Side-chain swaps in an antibody Fv modelled against a HigA antidote protein

The surface covered by the binder lay on a bacterial addiction module antidote protein of the HigA family. It was largely helical, mixing aromatic and aliphatic side chains with glutamines and an arginine, and it also took in an N-terminal loop and a short glycine-containing loop. All structures and changes in binding described here came from a prediction model, and none was measured.

Target sequence: MPMKNSPHPGGFVLRQCIQPLGLTITDAAAALGVTRTTLSELVNEKRGVSPEMAVRLSKVFGGSAETWLVQQAHYDLAQVQADRIKLKRLVLTERQGD

Starting Fv: VH: QVQLQESGPGLVKPSETLSLTCTVSGGSITSKGYYWGWIRQPPGKGLEWIGSIIGGKFTEYNPSLKSRVTISVDTSKNQFSLKMNSMTAADTAVYYCARGTRFQDGGQFNPFNQNFDYWGQGTLVTVSS VL: QSALTQPPSVSGAPGQRVAISCTGSSAIIGFGIQIHWYQQLPRTAPKLLIYGSSNRPSGVPDRFSGSQSGTSASLVITGLQPEDEADYFCQSWDFFPETAVFGTGTKVTVL

The two are predicted to dock like this:
């Protein structure tokens, strides 16, 4: 199981936006202008934060759309097992003039 | 004016459970958008967040401590509490309770910024045989 | 756990300017994530000094100021006074893992 050092943005929306403000999923979805199903899939971590969703989250809950997208990118990168990707840096030989 | 006061024993034996209570006055622990947290400071060292409870319901814990920490509330007494199992000498510290907030100037919420705007005076907990 | 790094100490004479840096990764400091500062006088609890990178709570003198650029934040004290001798901590939110993170702390000494 991979280390859990980057939370999924959907779980973050639930824990840090919806729950602290005492909202239901239905009320939060209405505020975001999305269906209850769309928000439910996000908070259950079945869907990521798209650029459009990032704008909606920013307008409704705060933070910048960029911050929401960076959180998604950090999560996605954390799912990659970098140690299993074995590649060599291209050797760029700077040749001093003879 | 929100005020916080820690209470509990100052001495705990190794392997036993620490139990501390924070009493809040001048505000409700169920106020929306606020966190009620525990932070500790070993003598002469820095600050470590232990965990918080949100709106009397939802808890967040420092992952390094999560396996042995429980934060709970008693809304009828406007109190929240810390229990920390399996205490060792490394857990000797001043323990603070604090109110966390994500509200900024003008009452604007920002989920990416959390600060602690009111602190208790702290209680020293020594873990010793 | 990611750290916020501060110099261990800074010093200045009364009336001088001192600056305290707070440096961390982009997951902690960058991209609209703001830094808060706390003052801890000897044998007292920490007190919120600066929030949201640059805002002063009521009652904090304007000789204290904060700023943030990239992955670095700074607390500046101008007109240094003897009562400013304290430990200063920065703080933010870490996404790896999801925790409140405090800086390593800086002792300010007034000469």
């Amino acid at each position: 199981m991979p280390m859990k050092n980057s939370p999924h943005p959907g779980g973050f929306v639930l824990r840090q936006c919806i729950q602290p403000l005492g909202l239901t999923i239905t009320d939060a979805a209405a505020a975001l202008g999305v269906t209850r199903t769309t928000l439910s899939e996000l908070v259950n971590e079945k869907r990521g934060v798209s650029p459009e969703m990032a704008v909606r989250l920013s307008k409704v809950f705060g933070g910048s759309a960029e911050t929401w997208l960076v959180q998604q990118a950090h999560y996605d990168l954390a799912q990659v097992q970098a140690d299993r990707i074995k590649l060599k840096r291209l050797v760029l030989t700077e040749r001093q003039g003879d | 004016q929100v005020q916080l006061q820690e209470s509990g024993p100052g001495l705990v034996k190794p392997s036993e459970t620490l139990s501390l209570t924070c009493t809040v006055s001048g505000g409700s622990i169920t106020s929306k958008g606020y966190y009620w947290g525990w932070i500790r400071q070993p003598p002469g060292k820095g600050l470590e967040w232990i965990g918080s409870i949100i709106g009397g319901k939802f808890t967040e814990y420092n992952p390094s401590l999560k396996s042995r920490v429980t934060i709970s509330v008693d809304t009828s007494k406007n109190q929240f509490s810390l229990k920390m199992n399996s205490m060792t000498a490394a857990d000797t510290a001043v323990y603070y309770c604090a109110r966390g907030t994500r509200f900024q100037d003008g009452g604007q919420f920002n989920p990416f910024n959390q600060n602690f705007d009111y602190w208790g005076q702290g209680t020293l907990v020594t873990v010793s045989s | 756990q990611s750290a916020l790094t501060q110099p261990p100490s800074v010093s200045g004479a009364p009336g001088q300017r001192v600056a305290i840096s707070c440096t961390g990764s982009s997951a902690i400091i960058g991209f609209g994530i703001q830094i808060h500062w706390y003052q801890q006088l000897p044998r007292t609890a920490p007190k919120l000094l600066i929030y949201g990178s640059s805002n002063r709570p009521s009652g904090v003198p304007d000789r204290f100021s904060g700023s943030q650029s990239g992955t670095s934040a700074s607390l500046v004290i101008t007109g240094l006074q003897p009562e400013d001798e304290a430990d200063y901590f920065c703080q933010s939110w870490d996404f790896f893992p999801e925790t409140a993170v405090f800086g390593t702390g800086t002792k300010v000494t007034v000469l």

Binder residues carry the prefix H: (heavy chain) or L: (light chain) and are numbered sequentially along each chain. Residues without a prefix belong to the target. At each step a script made swaps in the parent sequence, meaning the best design up to that point.

In the starting model, CDR-H3 lay across a hydrophobic patch formed by F12, C17, L21 and W68. Residues from all three heavy-chain CDRs and from CDR-L3 hydrogen-bonded to Q16, while the light chain extended toward the N-terminal loop and the helix bearing T67, V70 and Q71.

(1) The swaps H:F109L, H:P111H and L:G32S were predicted to impair binding severely, and the starting design remained the parent sequence. In CDR-H3, H:F109 had rested on C17 and L21, and H:P111 against F12, C17, G62 and W68. L:G32 in CDR-L1 had only grazed T67. The variant could not be placed reliably on the target, so its contacts were unknown. A larger, polar histidine may have fitted poorly where the compact proline had been, although its effect could not be separated from the others.

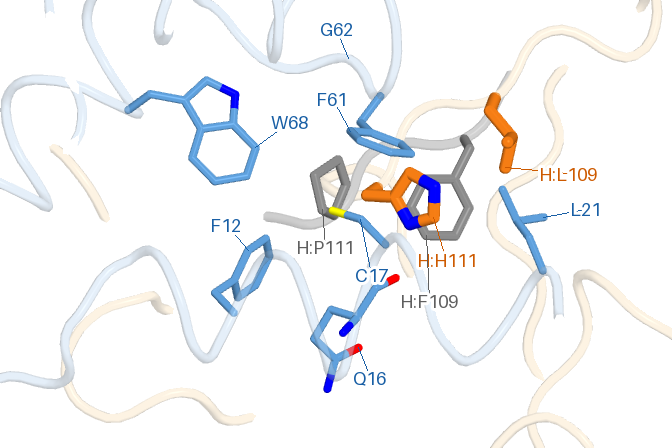
H:P111H and H:F109L near target F12, C17, L21 and W68, with old side chains in gray, new ones in orange and target residues in blue. Only one of the repeated predictions is pictured each time, with dashes for its possible hydrogen bonds; the text goes by what most predictions agree on, which may be fewer bonds.

(2) Combining H:E60N with H:N110V was predicted to impair binding, and the pair was discarded. The CDR-H2 glutamate had hydrogen-bonded to Q16, whereas the shorter, neutral asparagine made no stable contact. H:N110 in CDR-H3 had brushed F61 and G63, and valine brushed only F61. Nearby, H:P111 lost its packing on W68. The missing bond to Q16 offered the simplest explanation, but a disturbance of CDR-H3 was also possible.

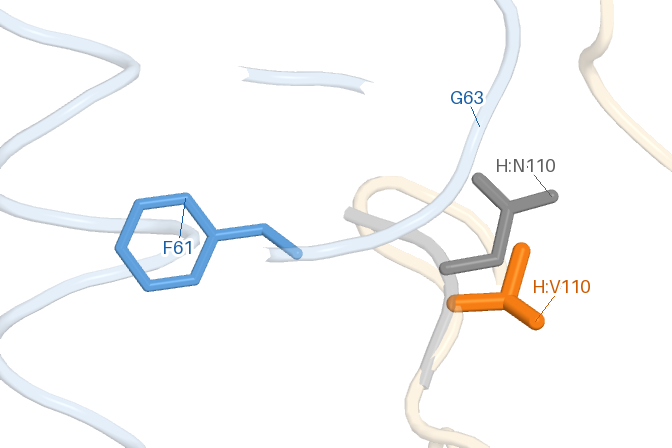
H:N110V beside target F61 and G63.

(3) Predicted binding was essentially unchanged by H:R102Q and H:F109I, both in CDR-H3, and the parent sequence was retained. The arginine had both packed against Q16 and hydrogen-bonded to it, while glutamine bonded to its backbone. Isoleucine at H:109 kept the contact with L21 and exchanged C17 for F61. In this combination, neither the positive charge nor the aromatic ring appeared essential, perhaps because each replacement still did a similar job.

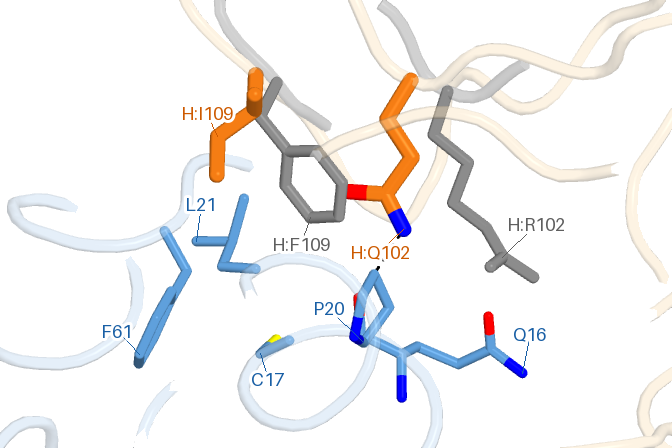
H:F109I and H:R102Q with target Q16, C17, L21 and F61.

(4) H:G33L together with L:F96L also left predicted binding about level, and neither swap was kept. The backbone hydrogen bond between H:G33 in CDR-H1 and P20 disappeared, and the leucine found no lasting partner. In CDR-L3, leucine at L:96 kept the phenylalanine's contacts with S6 and H74 but not with N5. New contacts elsewhere, including H:F58 on P20 and H:F109 on F61, may have offset the losses.

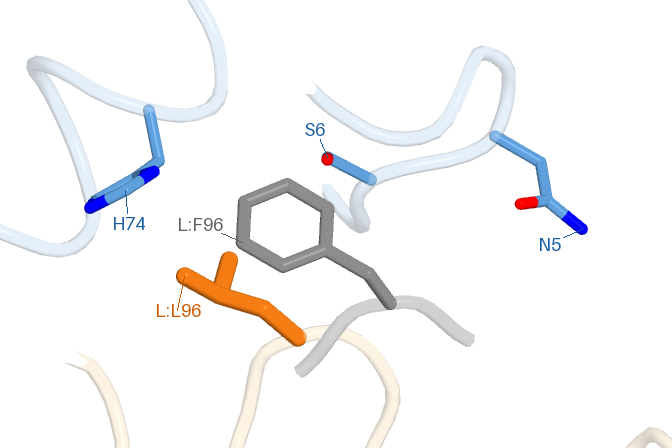
L:F96L next to target N5, S6 and H74.

(5) The pair H:T101S and L:F96V was predicted to improve binding and gave a new parent sequence. Neither threonine nor serine at H:101, in CDR-H3, contacted the target consistently. At L:96, the phenylalanine had lain on N5, S6 and H74, whereas valine lay on M3, S6 and P7, all in the N-terminal loop. A small branched side chain may have fitted this loop more closely, though an indirect effect of the serine on CDR-H3 could not be excluded.

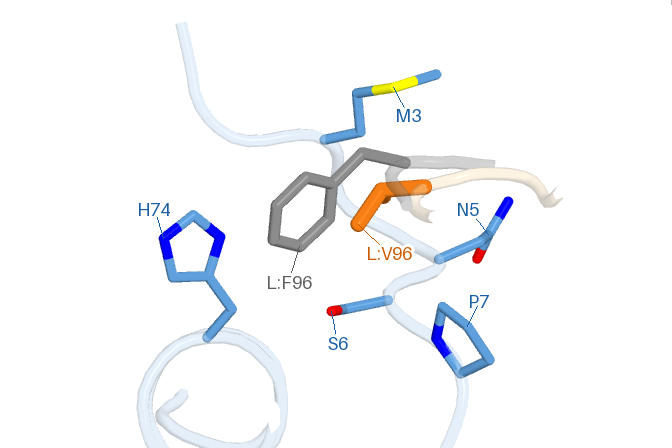
L:F96V among target M3, N5, S6, P7 and H74.

(6) With H:K32Y, H:R102L and L:E98F, the model predicted impaired binding, and the parent sequence stood. Tyrosine at H:32 in CDR-H1 extended the lysine's packing on L21 to P20 and G22. Leucine at H:102 rested on P20 and gave up the arginine's hydrogen bond to Q16. In CDR-L3, L:E98 had formed a salt bridge with R15 and a hydrogen bond to Q16, but phenylalanine could only pack against F12 and Q16. H:P111 also lost G62 and W68. The added hydrophobic contact apparently did not repay the loss of well-matched polar partners.

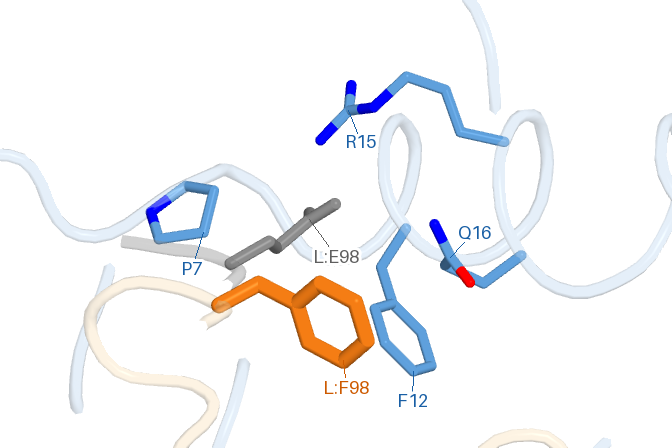
L:E98F with target P7, F12, R15 and Q16.

(7) A large impairment of binding was predicted for H:E60L, H:F109A and H:F112Q, which were rejected. The swaps removed the glutamate that bonded to Q16, the ring lying on C17 and L21, and a second CDR-H3 ring, H:F112, that had covered F12, G63, T67 and W68. No dependable complex emerged. Stripping hydrophobic bulk from the loop while removing a polar anchor probably left too little to locate the Fv, but the share of each swap was unresolved.

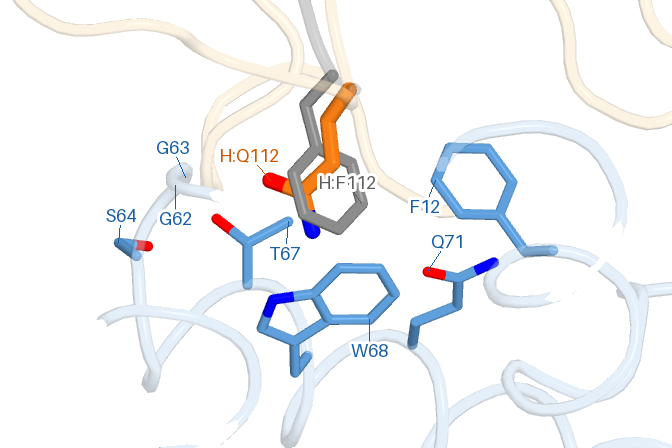
H:F112Q near target F12, G63, T67 and W68.

(8) H:I54V and H:F109Y were predicted to improve binding, and both entered the parent sequence. Valine in CDR-H2 packed on P20 as isoleucine had. Tyrosine at H:109 kept the contact with L21, no longer packed on C17, and hydrogen-bonded to the backbone of Q16. Its hydroxyl suited a spot where a hydrophobic side chain adjoined an accessible backbone polar group. This bond was the most visible reason for the gain, although the tyrosine was not tested alone.

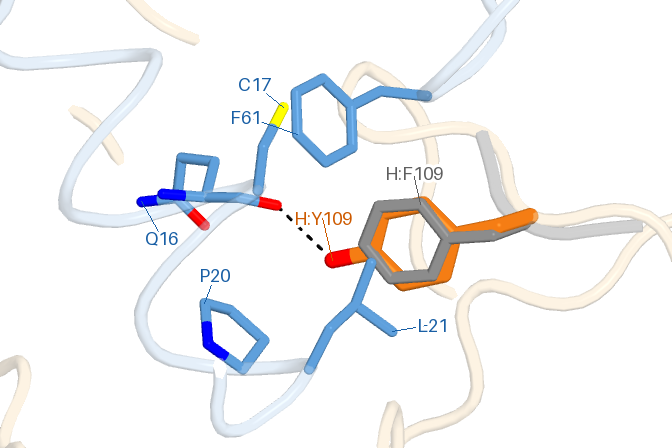
H:F109Y with target Q16, C17, P20 and L21.

(9) Introducing H:Y35V and H:N110L was predicted to impair binding sharply, so the parent sequence was kept. H:Y35 in CDR-H1 had hydrogen-bonded to Q16 and packed on P20, and the short, nonpolar valine did neither. Leucine at H:110 settled on G62, where the asparagine had only skimmed F61 and G63, while its neighbour H:P111 lost G62 and W68. Both the loss of the tyrosine's dual role and a displacement of the proline could have contributed.

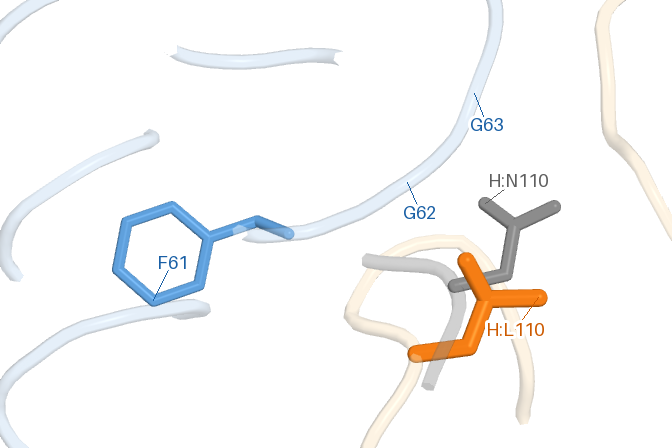
H:N110L beside target F61, G62 and G63.

(10) The combination of H:V54L, H:F112V and L:F95L was predicted to impair binding greatly and was dropped. Leucine at H:54 still packed on P20, and leucine at L:95 in CDR-L3 kept F12 but lost Q71. The largest change was at H:112, where a ring spanning F12, G63, T67 and W68 gave way to a valine that scarcely reached F12. H:P111 lost W68 as well. Read alongside step 7, this suggested that H:112 needed size as well as hydrophobicity.

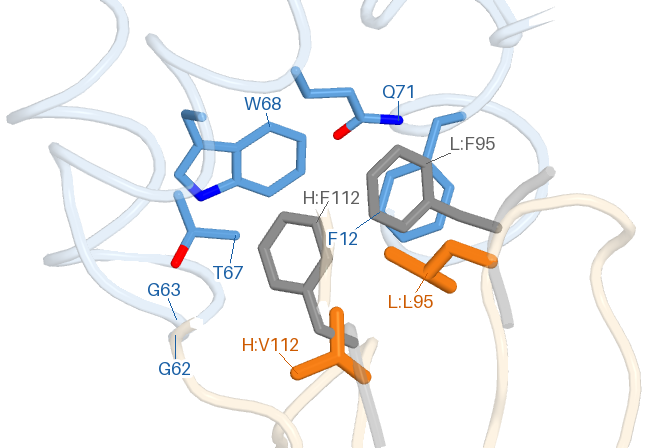
H:F112V and L:F95L with target F12, T67, W68 and Q71.

(11) L:F31P and L:W93L made no appreciable difference to predicted binding and were not carried forward. In CDR-L1, proline lost the phenylalanine's packing on V70 and only grazed T67. In CDR-L3, the tryptophan had made marginal contact with Q16, and leucine packed on F12 instead. H:F112 gained Q71. Either the contact with V70 mattered little, or the new packing compensated for it.

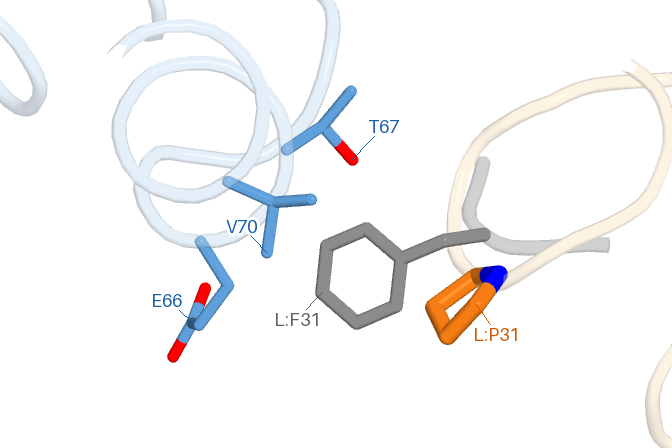
L:F31P near target E66, T67 and V70.

(12) Binding was predicted to be strongly impaired by H:P111K, L:I28V and L:G32D, and the parent sequence was unchanged. The proline had packed on Q16, C17, G62 and W68. Lysine packed on F12, Q16, C17 and W68, hydrogen-bonded to Q16 and formed a backbone bond with F61. In CDR-L1, valine lost the isoleucine's contacts with M3 and H74, while aspartate, replacing a glycine that hardly met the target, bonded to S64 and T67. However, H:F112 and L:F95 both lost F12, and L:F31 lost V70. The new hydrogen bonds may have come at the cost of burying charge and loosening the aromatic packing.

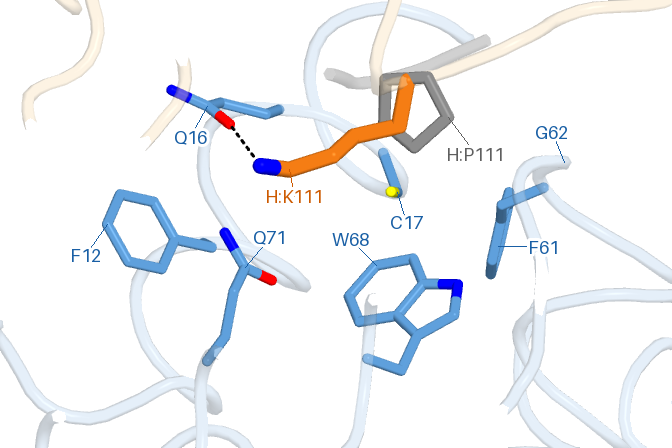
H:P111K among target F12, Q16, C17, F61 and W68.

(13) H:F58K with L:E98S was predicted to impair binding and was set aside. Lysine in CDR-H2 packed on Q19 just as the phenylalanine had. Serine at L:98, by contrast, lost the salt bridge to R15, the hydrogen bond to Q16 and the packing on F12. H:E60 also ceased to bond to Q16. As in step 6, the result was consistent with a need for a long acidic side chain facing R15.

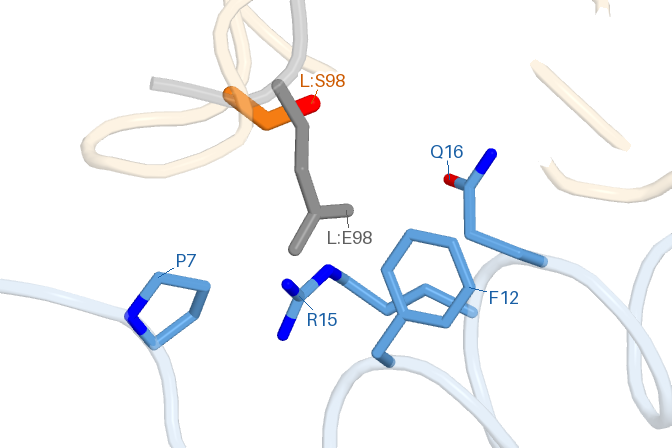
L:E98S with target P7, F12, R15 and Q16.

(14) The swaps H:Y35V, H:Y109L and L:W93N were predicted to impair binding heavily and were not adopted. Valine at H:35 again lost Q16 and P20. Leucine at H:109 gave up the bond to the Q16 backbone and the packing on L21, merely skirting F61, G62 and G63, and asparagine at L:93 lost the tryptophan's slight contact with Q16. The Fv shifted on the target, with H:E60 exchanging its bond to Q16 for a salt bridge with R15, and H:G33 releasing P20. The two tyrosines had probably helped to fix its position.

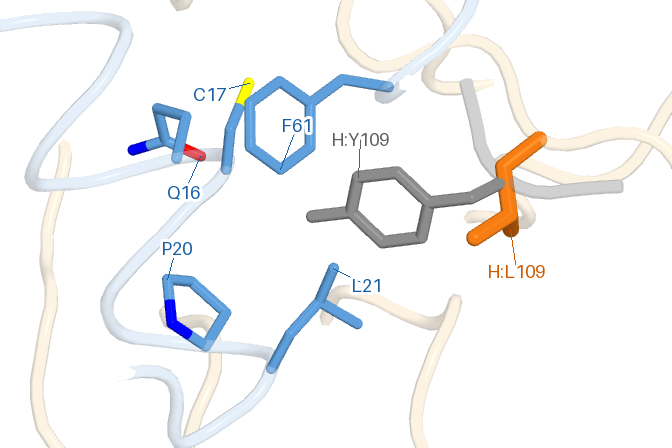
H:Y109L near target Q16, C17, L21 and F61.

(15) L:I28M, L:F95S and L:P97L were predicted to improve binding, and the variant became the parent sequence. Methionine at L:28 lost the contacts with M3 and H74. Serine at L:95 only brushed P7, F12 and Q71, where phenylalanine had packed on the latter two. Neither residue at L:97 in CDR-L3 engaged the target steadily. The contacts did not explain the gain, though they suggested that the ring at L:95 was dispensable and thus a less likely cause of the loss in step 10.

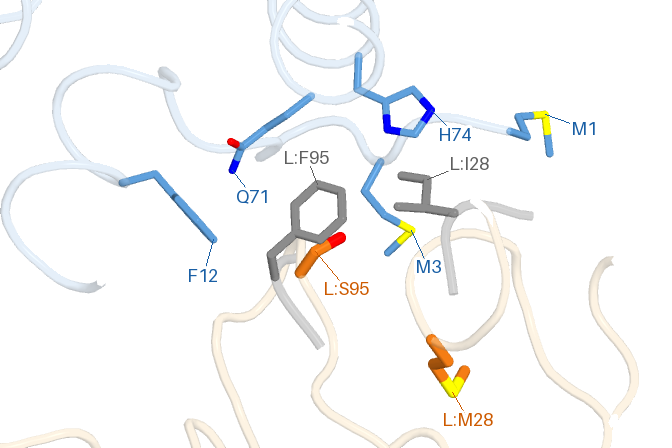
L:F95S and L:I28M with target M3, F12, Q71 and H74.

(16) For H:G33S, H:P111E and L:E98N, the prediction was a severe impairment of binding, and the parent sequence was retained. H:G33 had bonded to the P20 backbone, H:P111 had nestled against Q16, C17, G62 and W68, and L:E98 had engaged F12, R15 and Q16. The variant yielded no trustworthy placement. Since H:33 had tolerated leucine in step 4, the likelier causes were a charge introduced into the hydrophobic patch and the loss of the salt bridge.

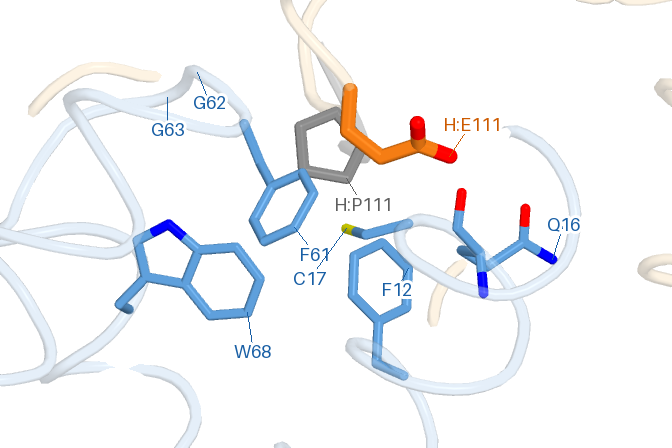
H:P111E near target F12, Q16, C17 and W68.

The best design overall was that of step 15, which carried H:I54V, H:T101S, H:F109Y, L:I28M, L:F95S, L:F96V and L:P97L. It was predicted to bind far better than the starting Fv, and its interface was modelled with confidence.

Final Fv: VH: QVQLQESGPGLVKPSETLSLTCTVSGGSITSKGYYWGWIRQPPGKGLEWIGSIVGGKFTEYNPSLKSRVTISVDTSKNQFSLKMNSMTAADTAVYYCARGSRFQDGGQYNPFNQNFDYWGQGTLVTVSS VL: QSALTQPPSVSGAPGQRVAISCTGSSAMIGFGIQIHWYQQLPRTAPKLLIYGSSNRPSGVPDRFSGSQSGTSASLVITGLQPEDEADYFCQSWDSVLETAVFGTGTKVTVL

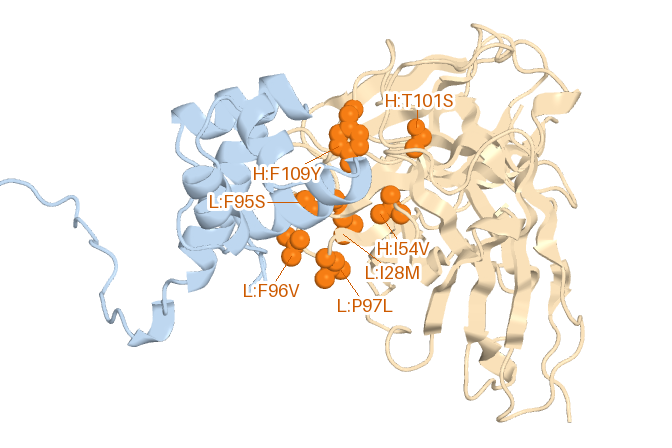
The whole final complex, with the target in pale blue, the binder in pale orange and the side chains that differ from the start as orange spheres.

Because every step combined swaps, the preferences at single positions remained inferences. On the hydrophobic patch, the predictions favored a compact proline at H:111 against C17 and W68, and a large aromatic ring at H:112 across F12, T67 and W68. Around Q16 they favored hydrogen-bonding partners: tyrosines at H:35 and H:109 that also packed on P20 and L21 respectively, glutamate at H:60, and arginine or glutamine at H:102. Glutamate at L:98 served both Q16 and R15. The margins were more permissive, accepting valine at H:54 and L:96 and serine at L:95. The changes to avoid, according to these predictions, were bulky polar or charged residues at H:111, smaller side chains at H:35 or H:112, hydrophobic replacements at H:110, and removal of the polar partners of R15 and Q16, even in exchange for more packing.